The target is a bacterial MORN repeat protein, possibly a single domain of it: MSTNELKFCSGNYHDGSKKFTGTYIDGIQNGKHYNRRVGVWKFWYINGKMKFEGLYKYGKLVSKKCWNSDGEVINCDLLDITRSDEEIIFKDES

The starting binder is a nanobody, numbered sequentially along its chain: EVQLQASGGGLVQAGGSLRLSCAASGSISDNNIMAWYRQSPGKERELVAKSLLEVTEYADSVKGRFTISNDAAKNTVDLQMNSLKPEDTAVYYCNAEYFTGGGYFVKSKDVWGQGTQVTVSS

A model of the two together, with the target as the first chain:
Amino acid sequence: MSTNELKFCSGNYHDGSKKFTGTYIDGIQNGKHYNRRVGVWKFWYINGKMKFEGLYKYGKLVSKKCWNSDGEVINCDLLDITRSDEEIIFKDES
Amino acid sequence: EVQLQASGGGLVQAGGSLRLSCAASGSISDNNIMAWYRQSPGKERELVAKSLLEVTEYADSVKGRFTISNDAAKNTVDLQMNSLKPEDTAVYYCNAEYFTGGGYFVKSKDVWGQGTQVTVSS
Repeated sequence: MSTNELKFCSGNYHDGSKKFTGTYIDGIQNGKHYNRRVGVWKFWYINGKMKFEGLYKYGKLVSKKCWNSDGEVINCDLLDITRSDEEIIFKDES
Repeated sequence: EVQLQASGGGLVQAGGSLRLSCAASGSISDNNIMAWYRQSPGKERELVAKSLLEVTEYADSVKGRFTISNDAAKNTVDLQMNSLKPEDTAVYYCNAEYFTGGGYFVKSKDVWGQGTQVTVSS
């Protein structure tokens, strides 16, 4: 049985400051979770400045904007923002 | 700060239709999930439908009969309920979940509207 649930996701740096926020679809197929990003995802530098803001539709990044740690807009190719470098924290269960 | 106003409930015969509407006052962050829940006496509140942008989620018991839709221009979320059954009788609540802005810590907020009664007679 497959199900799709809309859920919030967030993460923090080691000092507790915000690292990222987003939403995702938690799909379950054959007992395994298959998660896809949806909506607006935001990442921040540890200094609190925005790093990345992207819009996802069913796992596909459809628009994006990136900044360096000084708050200047930069080409996103200069940032290593990939799915493998991101950690999804499931905080809503507590 | 954010307040939700639900309307559109009532009494309807089985097989009929109703449209519920939920209006949000105030600013909700761009990453919000709007939802409808329902609760019958003596039972736990259950999810009926959620939406975020074009993404929707439905409880199995209402799939194919209910449609959730949002109107960003009106700041509303509606629930069109067709082919109503007596087991759909409940108080329906709208809900918004969203991240709060501005802080060092990530926090979400969960806002509930007042319920609107839906009664489906056989």

All structures and binding effects described here are inferred by computation, not observed in experiments.

Q: Does p.Asn31Leu improve binding, or is it a liability?

A: It is predicted to be a severe liability. In the baseline, the best design so far, Asn31 of CDR1 lies against the target's Thr23 and Val40 and hydrogen-bonds to the Val40 backbone. Leucine is similar in size, but its side chain cannot form hydrogen bonds, which may be why the variant finds no reliable placement on the target. The starting design remains the baseline.

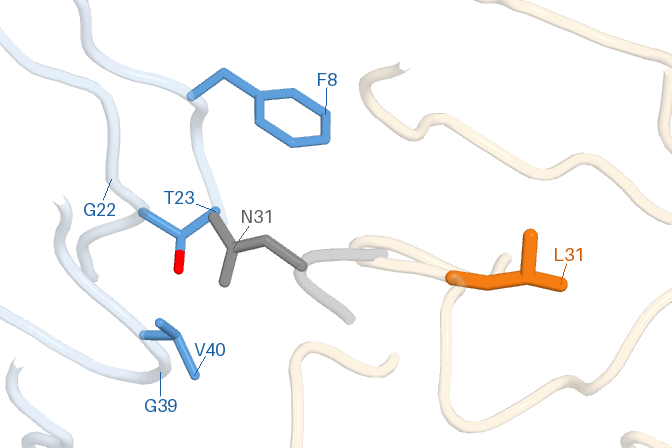
Binder edit p.Asn31Leu near target Thr23 and Val40, with the old side chain gray, the new one orange and target residues blue. Only one of the repeated predictions is pictured each time, with dashes for its possible hydrogen bonds; the text counts only contacts that most of the models share.

Q: Should p.Tyr98Asp/p.Tyr104Asn be avoided?

A: Yes, predicted binding drops sharply, and the edits are discarded. Both tyrosines are in CDR3: Tyr98 only grazes target Phe8, while Tyr104 shares a backbone hydrogen bond with target Lys18. Asparagine could in principle keep that bond, so the contacts do little to explain why the modelled complex becomes uncertain. Removing two aromatic rings may unsettle the loop itself.

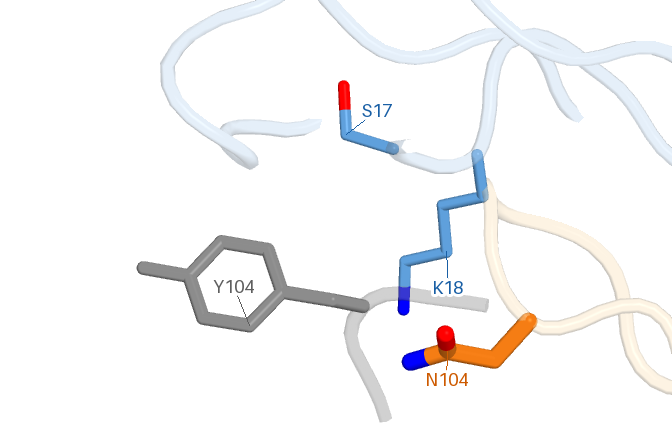
Binder edit p.Tyr104Asn beside target Ser17 and Lys18.

Q: What happens to binding if we go with p.Lys50Met/p.Glu54Met/p.Val106Glu?

A: It is expected to get much weaker, so the baseline stays. In CDR2, Lys50 brushes target Leu6 and Glu54 rests on target Lys57; in CDR3, Val106 sits against target Ser10, Lys18 and Thr21. The edits strip two charges from one loop and put a charge on a compact nonpolar contact in the other. No dependable arrangement emerges, and any of the three could be responsible.

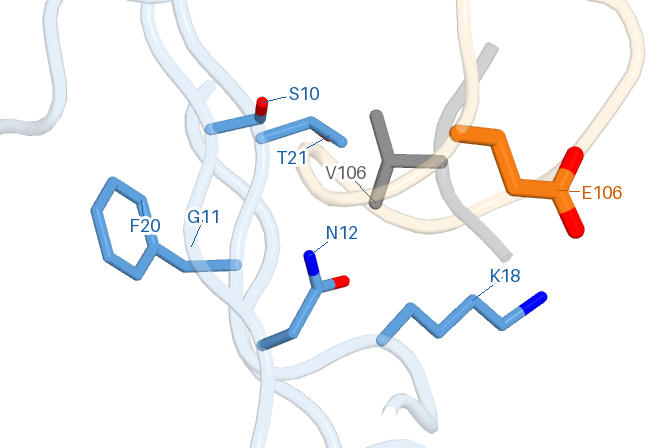
Binder edit p.Val106Glu among target Ser10, Lys18 and Thr21.

Q: Does p.Leu52Gln/p.Phe105Leu/p.Val106Glu help binding, or hurt it?

A: The prediction is that it hurts badly, and it is dropped. Leu52 of CDR2 covers target Leu6 and Thr23, and Phe105 of CDR3 leans on target Gly16. Glutamine and glutamate make the contacts at 52 and 106 polar, and such groups are costly to bury without partners. That could explain the lack of a convincing complex, though no edit is tested alone.

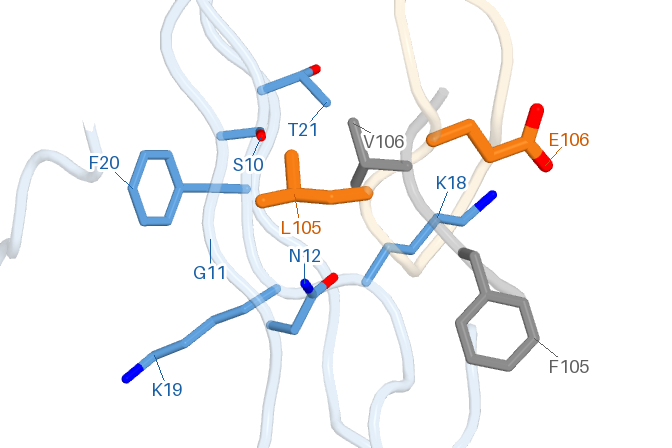
Binder edits p.Phe105Leu/p.Val106Glu with target Ser10, Lys18 and Thr21.

Q: Should we steer clear of p.Leu53Ile/p.Gly102Ala/p.Val106His?

A: Yes, computed binding falls, if less steeply than in the earlier steps, and the baseline holds. Leu53 of CDR2 only skims target Gly39 and Leu55, as Gly102 of CDR3 does target Lys18. Val106 has the most contact to lose, and histidine is larger and more polar. It is a plausible suspect, but the variant's position on the target is too uncertain to confirm that.

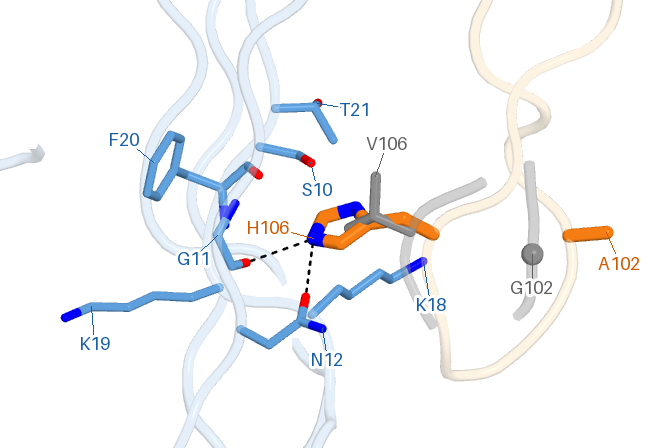
Binder edits p.Val106His/p.Gly102Ala near target Ser10, Lys18 and Thr21.

Q: What becomes of binding with p.Tyr98Ala?

A: It gets far weaker in the prediction, and the tyrosine stays. The binder's Tyr98 makes only glancing contact with target Phe8, yet cutting it back to a methyl group leaves no trustworthy binding geometry. So small a contact hardly accounts for that. The ring may instead support the shape of CDR3, which would also fit the loss in the step that put aspartate here.

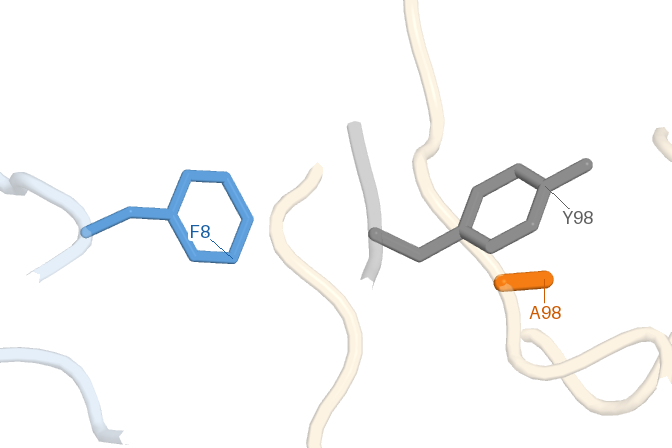
Binder edit p.Tyr98Ala next to target Phe8.

Q: Is p.Ile33Asn/p.Leu52Asp a gain for binding, or a liability?

A: It is modelled as a major liability and is set aside. Ile33 of CDR1 packs against target Leu6 and Phe8, and the binder's Leu52 covers that same Leu6 along with Thr23. Together they meet a hydrophobic patch on the target's strands. An amide and a carboxylate suit such a surface poorly, which probably explains why the binder no longer settles into a clear position.

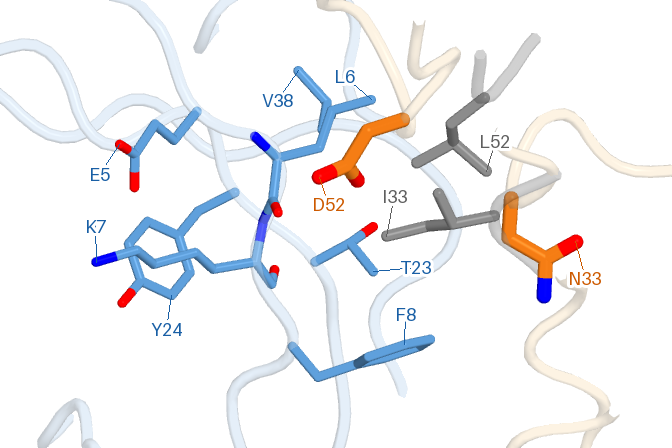
Binder edits p.Leu52Asp/p.Ile33Asn facing target Leu6, Phe8 and Thr23.

Q: Should p.Asn31Glu/p.Tyr104Trp be avoided?

A: Yes, binding is predicted to drop, and the baseline is unchanged. The binder's Asn31 hydrogen-bonds to the backbone of target Val40; glutamate is longer and, like leucine, has no side-chain donor to offer. Tryptophan also adds bulk where the binder's Tyr104 meets the backbone of target Lys18. Either edit could matter, and the resulting structure is too doubtful to separate them.

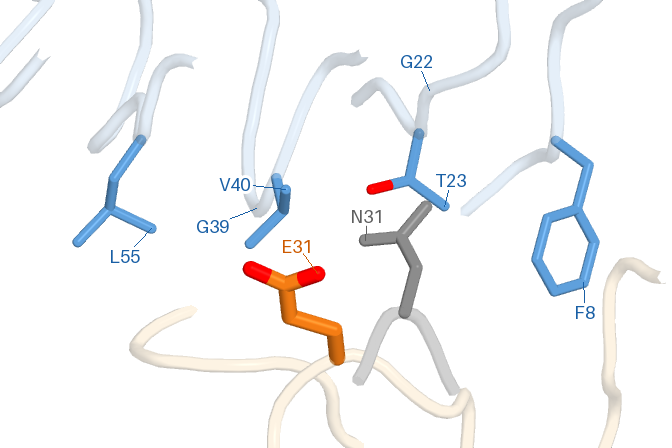
Binder edit p.Asn31Glu near target Thr23, Gly39 and Val40.

Q: What happens to binding if we go with p.Glu97Tyr?

A: Computed binding gets much weaker, so the edit is not kept. Glu97 of CDR3 lies against target Phe8, and an aromatic neighbor might seem a natural match. Yet no credible complex is predicted. Perhaps the broad, rigid ring cannot fit where a slender, flexible side chain does.

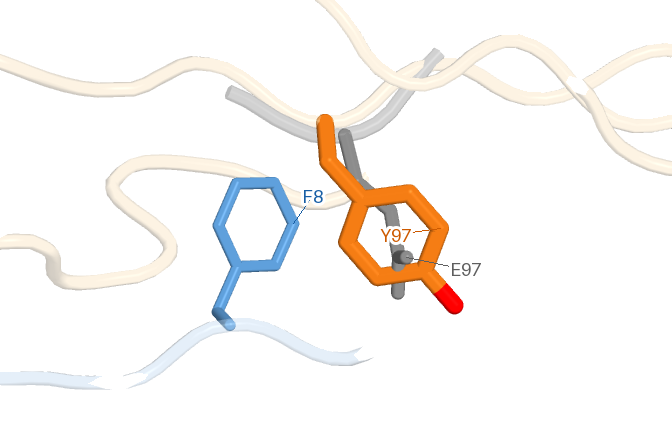
Binder edit p.Glu97Tyr beside target Phe8.

Q: Does p.Glu97Arg improve binding, or is it a liability?

A: It improves predicted binding and becomes the new baseline. The binder's Arg97 packs against target Phe8 as glutamate did, and its Ile33 gains contact with target Thr23. Arginine stays flexible, unlike tyrosine, and its positive charge may suit an aromatic face better than a negative one. That is an inference, since the contacts change very little.

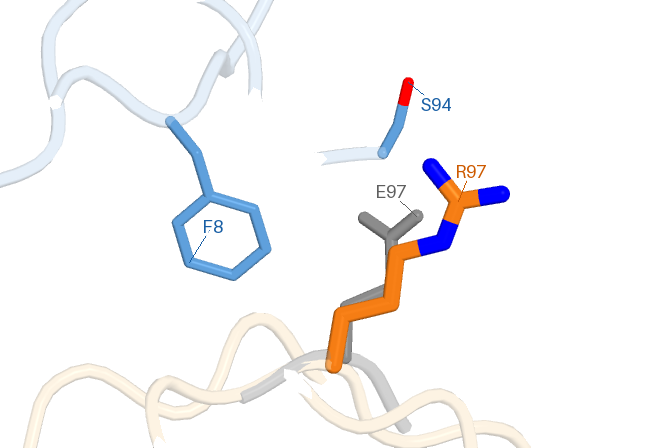
Binder edit p.Glu97Arg with target Phe8 and Ser94.

Q: Should p.Glu57Val/p.Phe105Ser/p.Ser108Ile be avoided?

A: No, it boosts modelled binding, and all three edits join the baseline. Glu57 of CDR2 hydrogen-bonded to the backbone of target Leu6 but sat close to the like charge of target Glu5. Val57 gives up that bond and packs against target Asn4 and Leu6, while the binder's Lys50 now forms a salt bridge with Glu5. In CDR3, Ser108 only grazed target Glu93, whereas Ile108 lies against both Glu93 and Phe8.

There are costs. Ser105 abandons the phenylalanine's contacts with target Gly16 and Ser17, the binder's Gly103 and Tyr104 lose their backbone bonds to target Lys18, and its Val106 leaves target Ser10. Relief of repulsion and added hydrophobic packing plausibly outweigh these, though no single edit can take the credit.

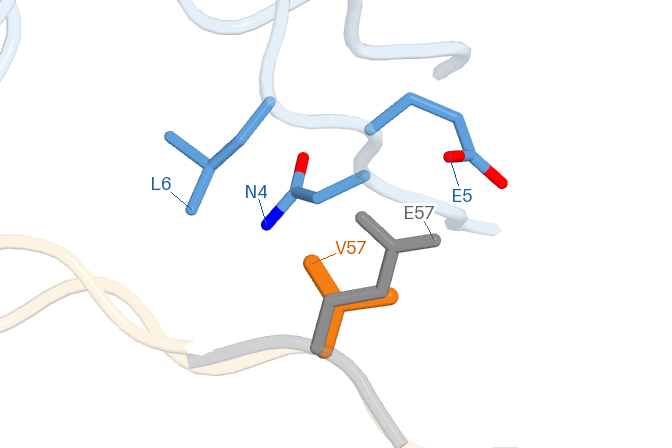
Binder edit p.Glu57Val near target Asn4, Glu5 and Leu6.

Q: How does binding respond to p.Leu53Met/p.Phe99His?

A: It is expected to weaken, and neither edit is carried forward. The binder's Met53 packs against target Gly39, Leu55 and Lys57, which leucine only brushed. In CDR3, Phe99 spanned target Phe8, Ser10, Thr21 and Gly22; His99 keeps Phe8 and Thr21 and adds a hydrogen bond to target Glu93. The new contacts may not repay the loss of a broad nonpolar ring, although methionine could share the blame.

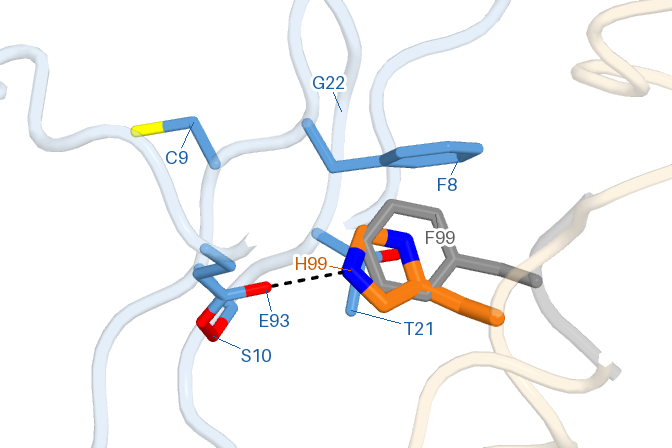
Binder edit p.Phe99His among target Phe8, Ser10, Thr21, Gly22 and Glu93.

Q: Does p.Leu52Phe/p.Phe99Thr strengthen binding, or undermine it?

A: It undermines predicted binding severely, so the baseline stands. The binder's Leu52 now fits against target Leu6, Thr23 and Val38, where phenylalanine may be too bulky. Threonine at binder position 99 is probably too small to cover the stretch from target Phe8 to Gly22. With no well-defined complex, both remain conjectures.

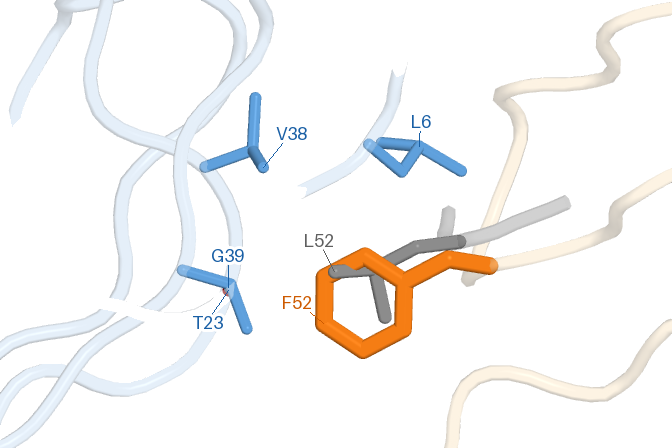
Binder edit p.Leu52Phe against target Leu6, Thr23 and Val38.

Q: Is p.Arg97Phe/p.Phe99Leu something to avoid?

A: Yes, computed binding drops steeply, and the pair is discarded. Both binder residues lie on target Phe8, and changing them leaves the binder's placement unresolved. Phenylalanine at 97 echoes the poor result with tyrosine, while leucine at 99 keeps the hydrophobicity but loses the flat ring. Shape seems to matter here as much as nonpolar character.

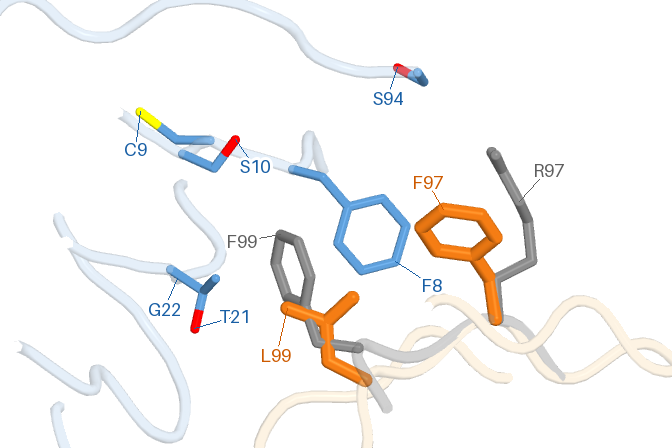
Binder edits p.Phe99Leu/p.Arg97Phe around target Phe8, Ser10 and Thr21.

Q: What happens to binding if we go with p.Gly102Arg/p.Gly103Arg?

A: It improves in the prediction, and both edits enter the baseline. Neither CDR3 glycine had a lasting contact with the target. Arg103 now reaches target Ser17, Asn47 and Gly48, hydrogen-bonds to the backbone of target Ile46, and pairs its own backbone with that of target Lys18. Arg102 merely brushes Lys18.

In CDR1, Asp30 regains the salt bridge it had with target Lys42 in the starting design, and Asn31 packs on and hydrogen-bonds to target Thr23, which Ile33 lets go. The contacts point to Arg103, whose long side chain bridges two target loops, but neither arginine is tested alone.

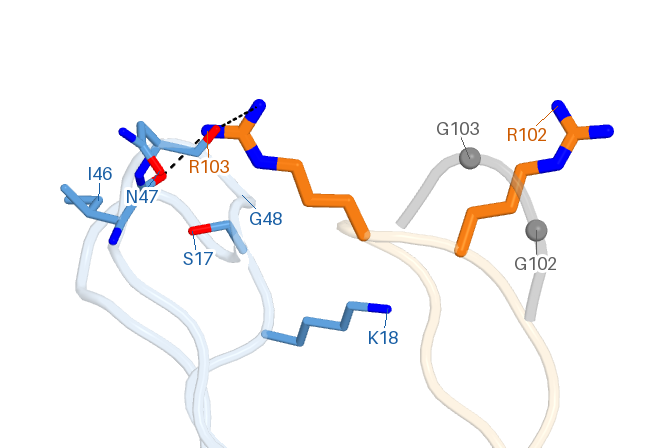
Binder edits p.Gly103Arg/p.Gly102Arg near target Ser17, Lys18, Ile46, Asn47 and Gly48.

Q: Does p.Ile28Leu improve binding, or is it a liability?

A: Neither; it is predicted to be roughly neutral, and the baseline keeps isoleucine. Neither side chain at this CDR1 position makes sustained contact with the target, so exchanging two similar nonpolar residues probably leaves the interface much as it was.

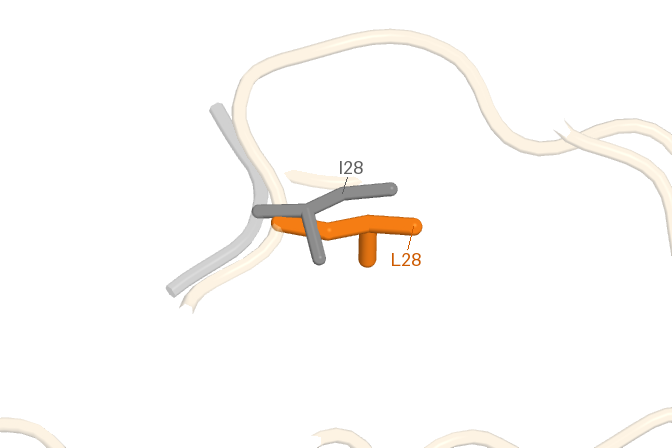
Binder edit p.Ile28Leu, with no target residue close enough to draw.

Q: Should p.Glu54Met/p.Val55Leu/p.Phe99Gly be avoided?

A: Yes, modelled binding falls a long way, and the edits are not adopted. In CDR2, Glu54 rests on target Lys57 and Tyr58, and Val55 nestles against target Leu6, Ile25 and Tyr58. Methionine removes a charge beside a lysine, leucine may crowd a snug site, and glycine deletes the binder's Phe99 ring altogether. No reliable complex forms, which fits the other losses involving position 99 without isolating the cause.

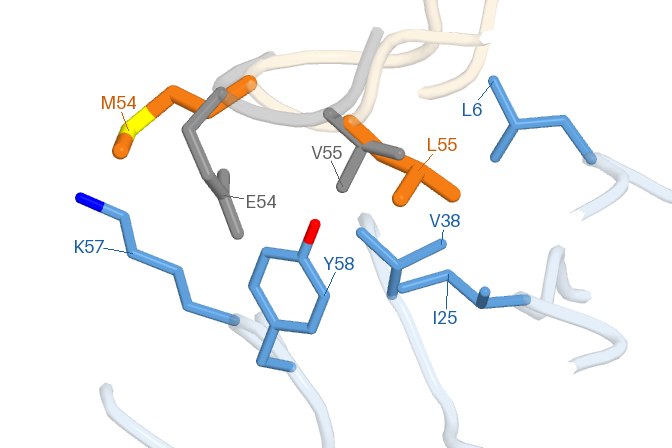
Binder edits p.Val55Leu/p.Glu54Met near target Leu6, Ile25, Lys57 and Tyr58.

The best design overall carries p.Glu57Val/p.Glu97Arg/p.Gly102Arg/p.Gly103Arg/p.Phe105Ser/p.Ser108Ile. It is predicted to bind far better than the start, with moderate confidence in the modelled interface.

Its sequence is: EVQLQASGGGLVQAGGSLRLSCAASGSISDNNIMAWYRQSPGKERELVAKSLLEVTVYADSVKGRFTISNDAAKNTVDLQMNSLKPEDTAVYYCNARYFTGRRYSVKIKDVWGQGTQVTVSS

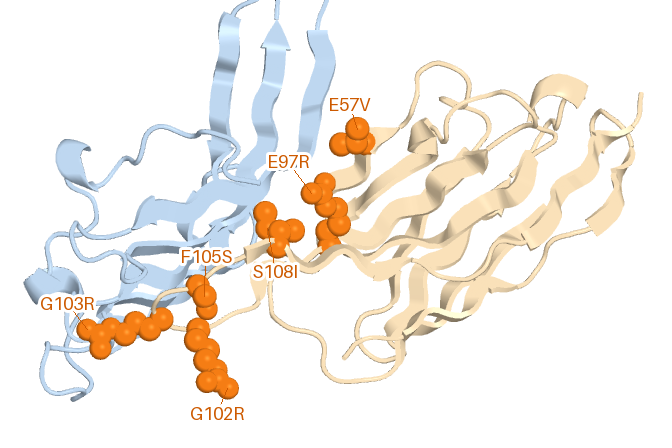
The whole final complex, with the target pale blue, the binder pale orange and side chains that differ from the start as orange spheres.

The predictions favor a binder that covers the target's Leu6 and Phe8 with well-fitted, mostly nonpolar side chains. Binder Ile33 spans both; Leu52, Val55 and Val57 gather around Leu6; and Phe99, Ile108 and the flexible Arg97 lie on Phe8. Around this core they favor polar partners: binder Asn31 for target Thr23 and the Val40 backbone, Asp30 for target Lys42, Lys50 for target Glu5, and a long hydrogen-bond donor such as Arg103 for the target loops carrying Lys18 and Ile46.

Single edits argue for keeping the binder's Asn31 and Tyr98, and for arginine over glutamate or tyrosine at 97. More tentatively, because the edits came in groups, the predictions favor avoiding an acid at binder position 57 beside target Glu5, polar residues at 33, 52 and 106, extra bulk at 52, and any of the tested replacements for Phe99.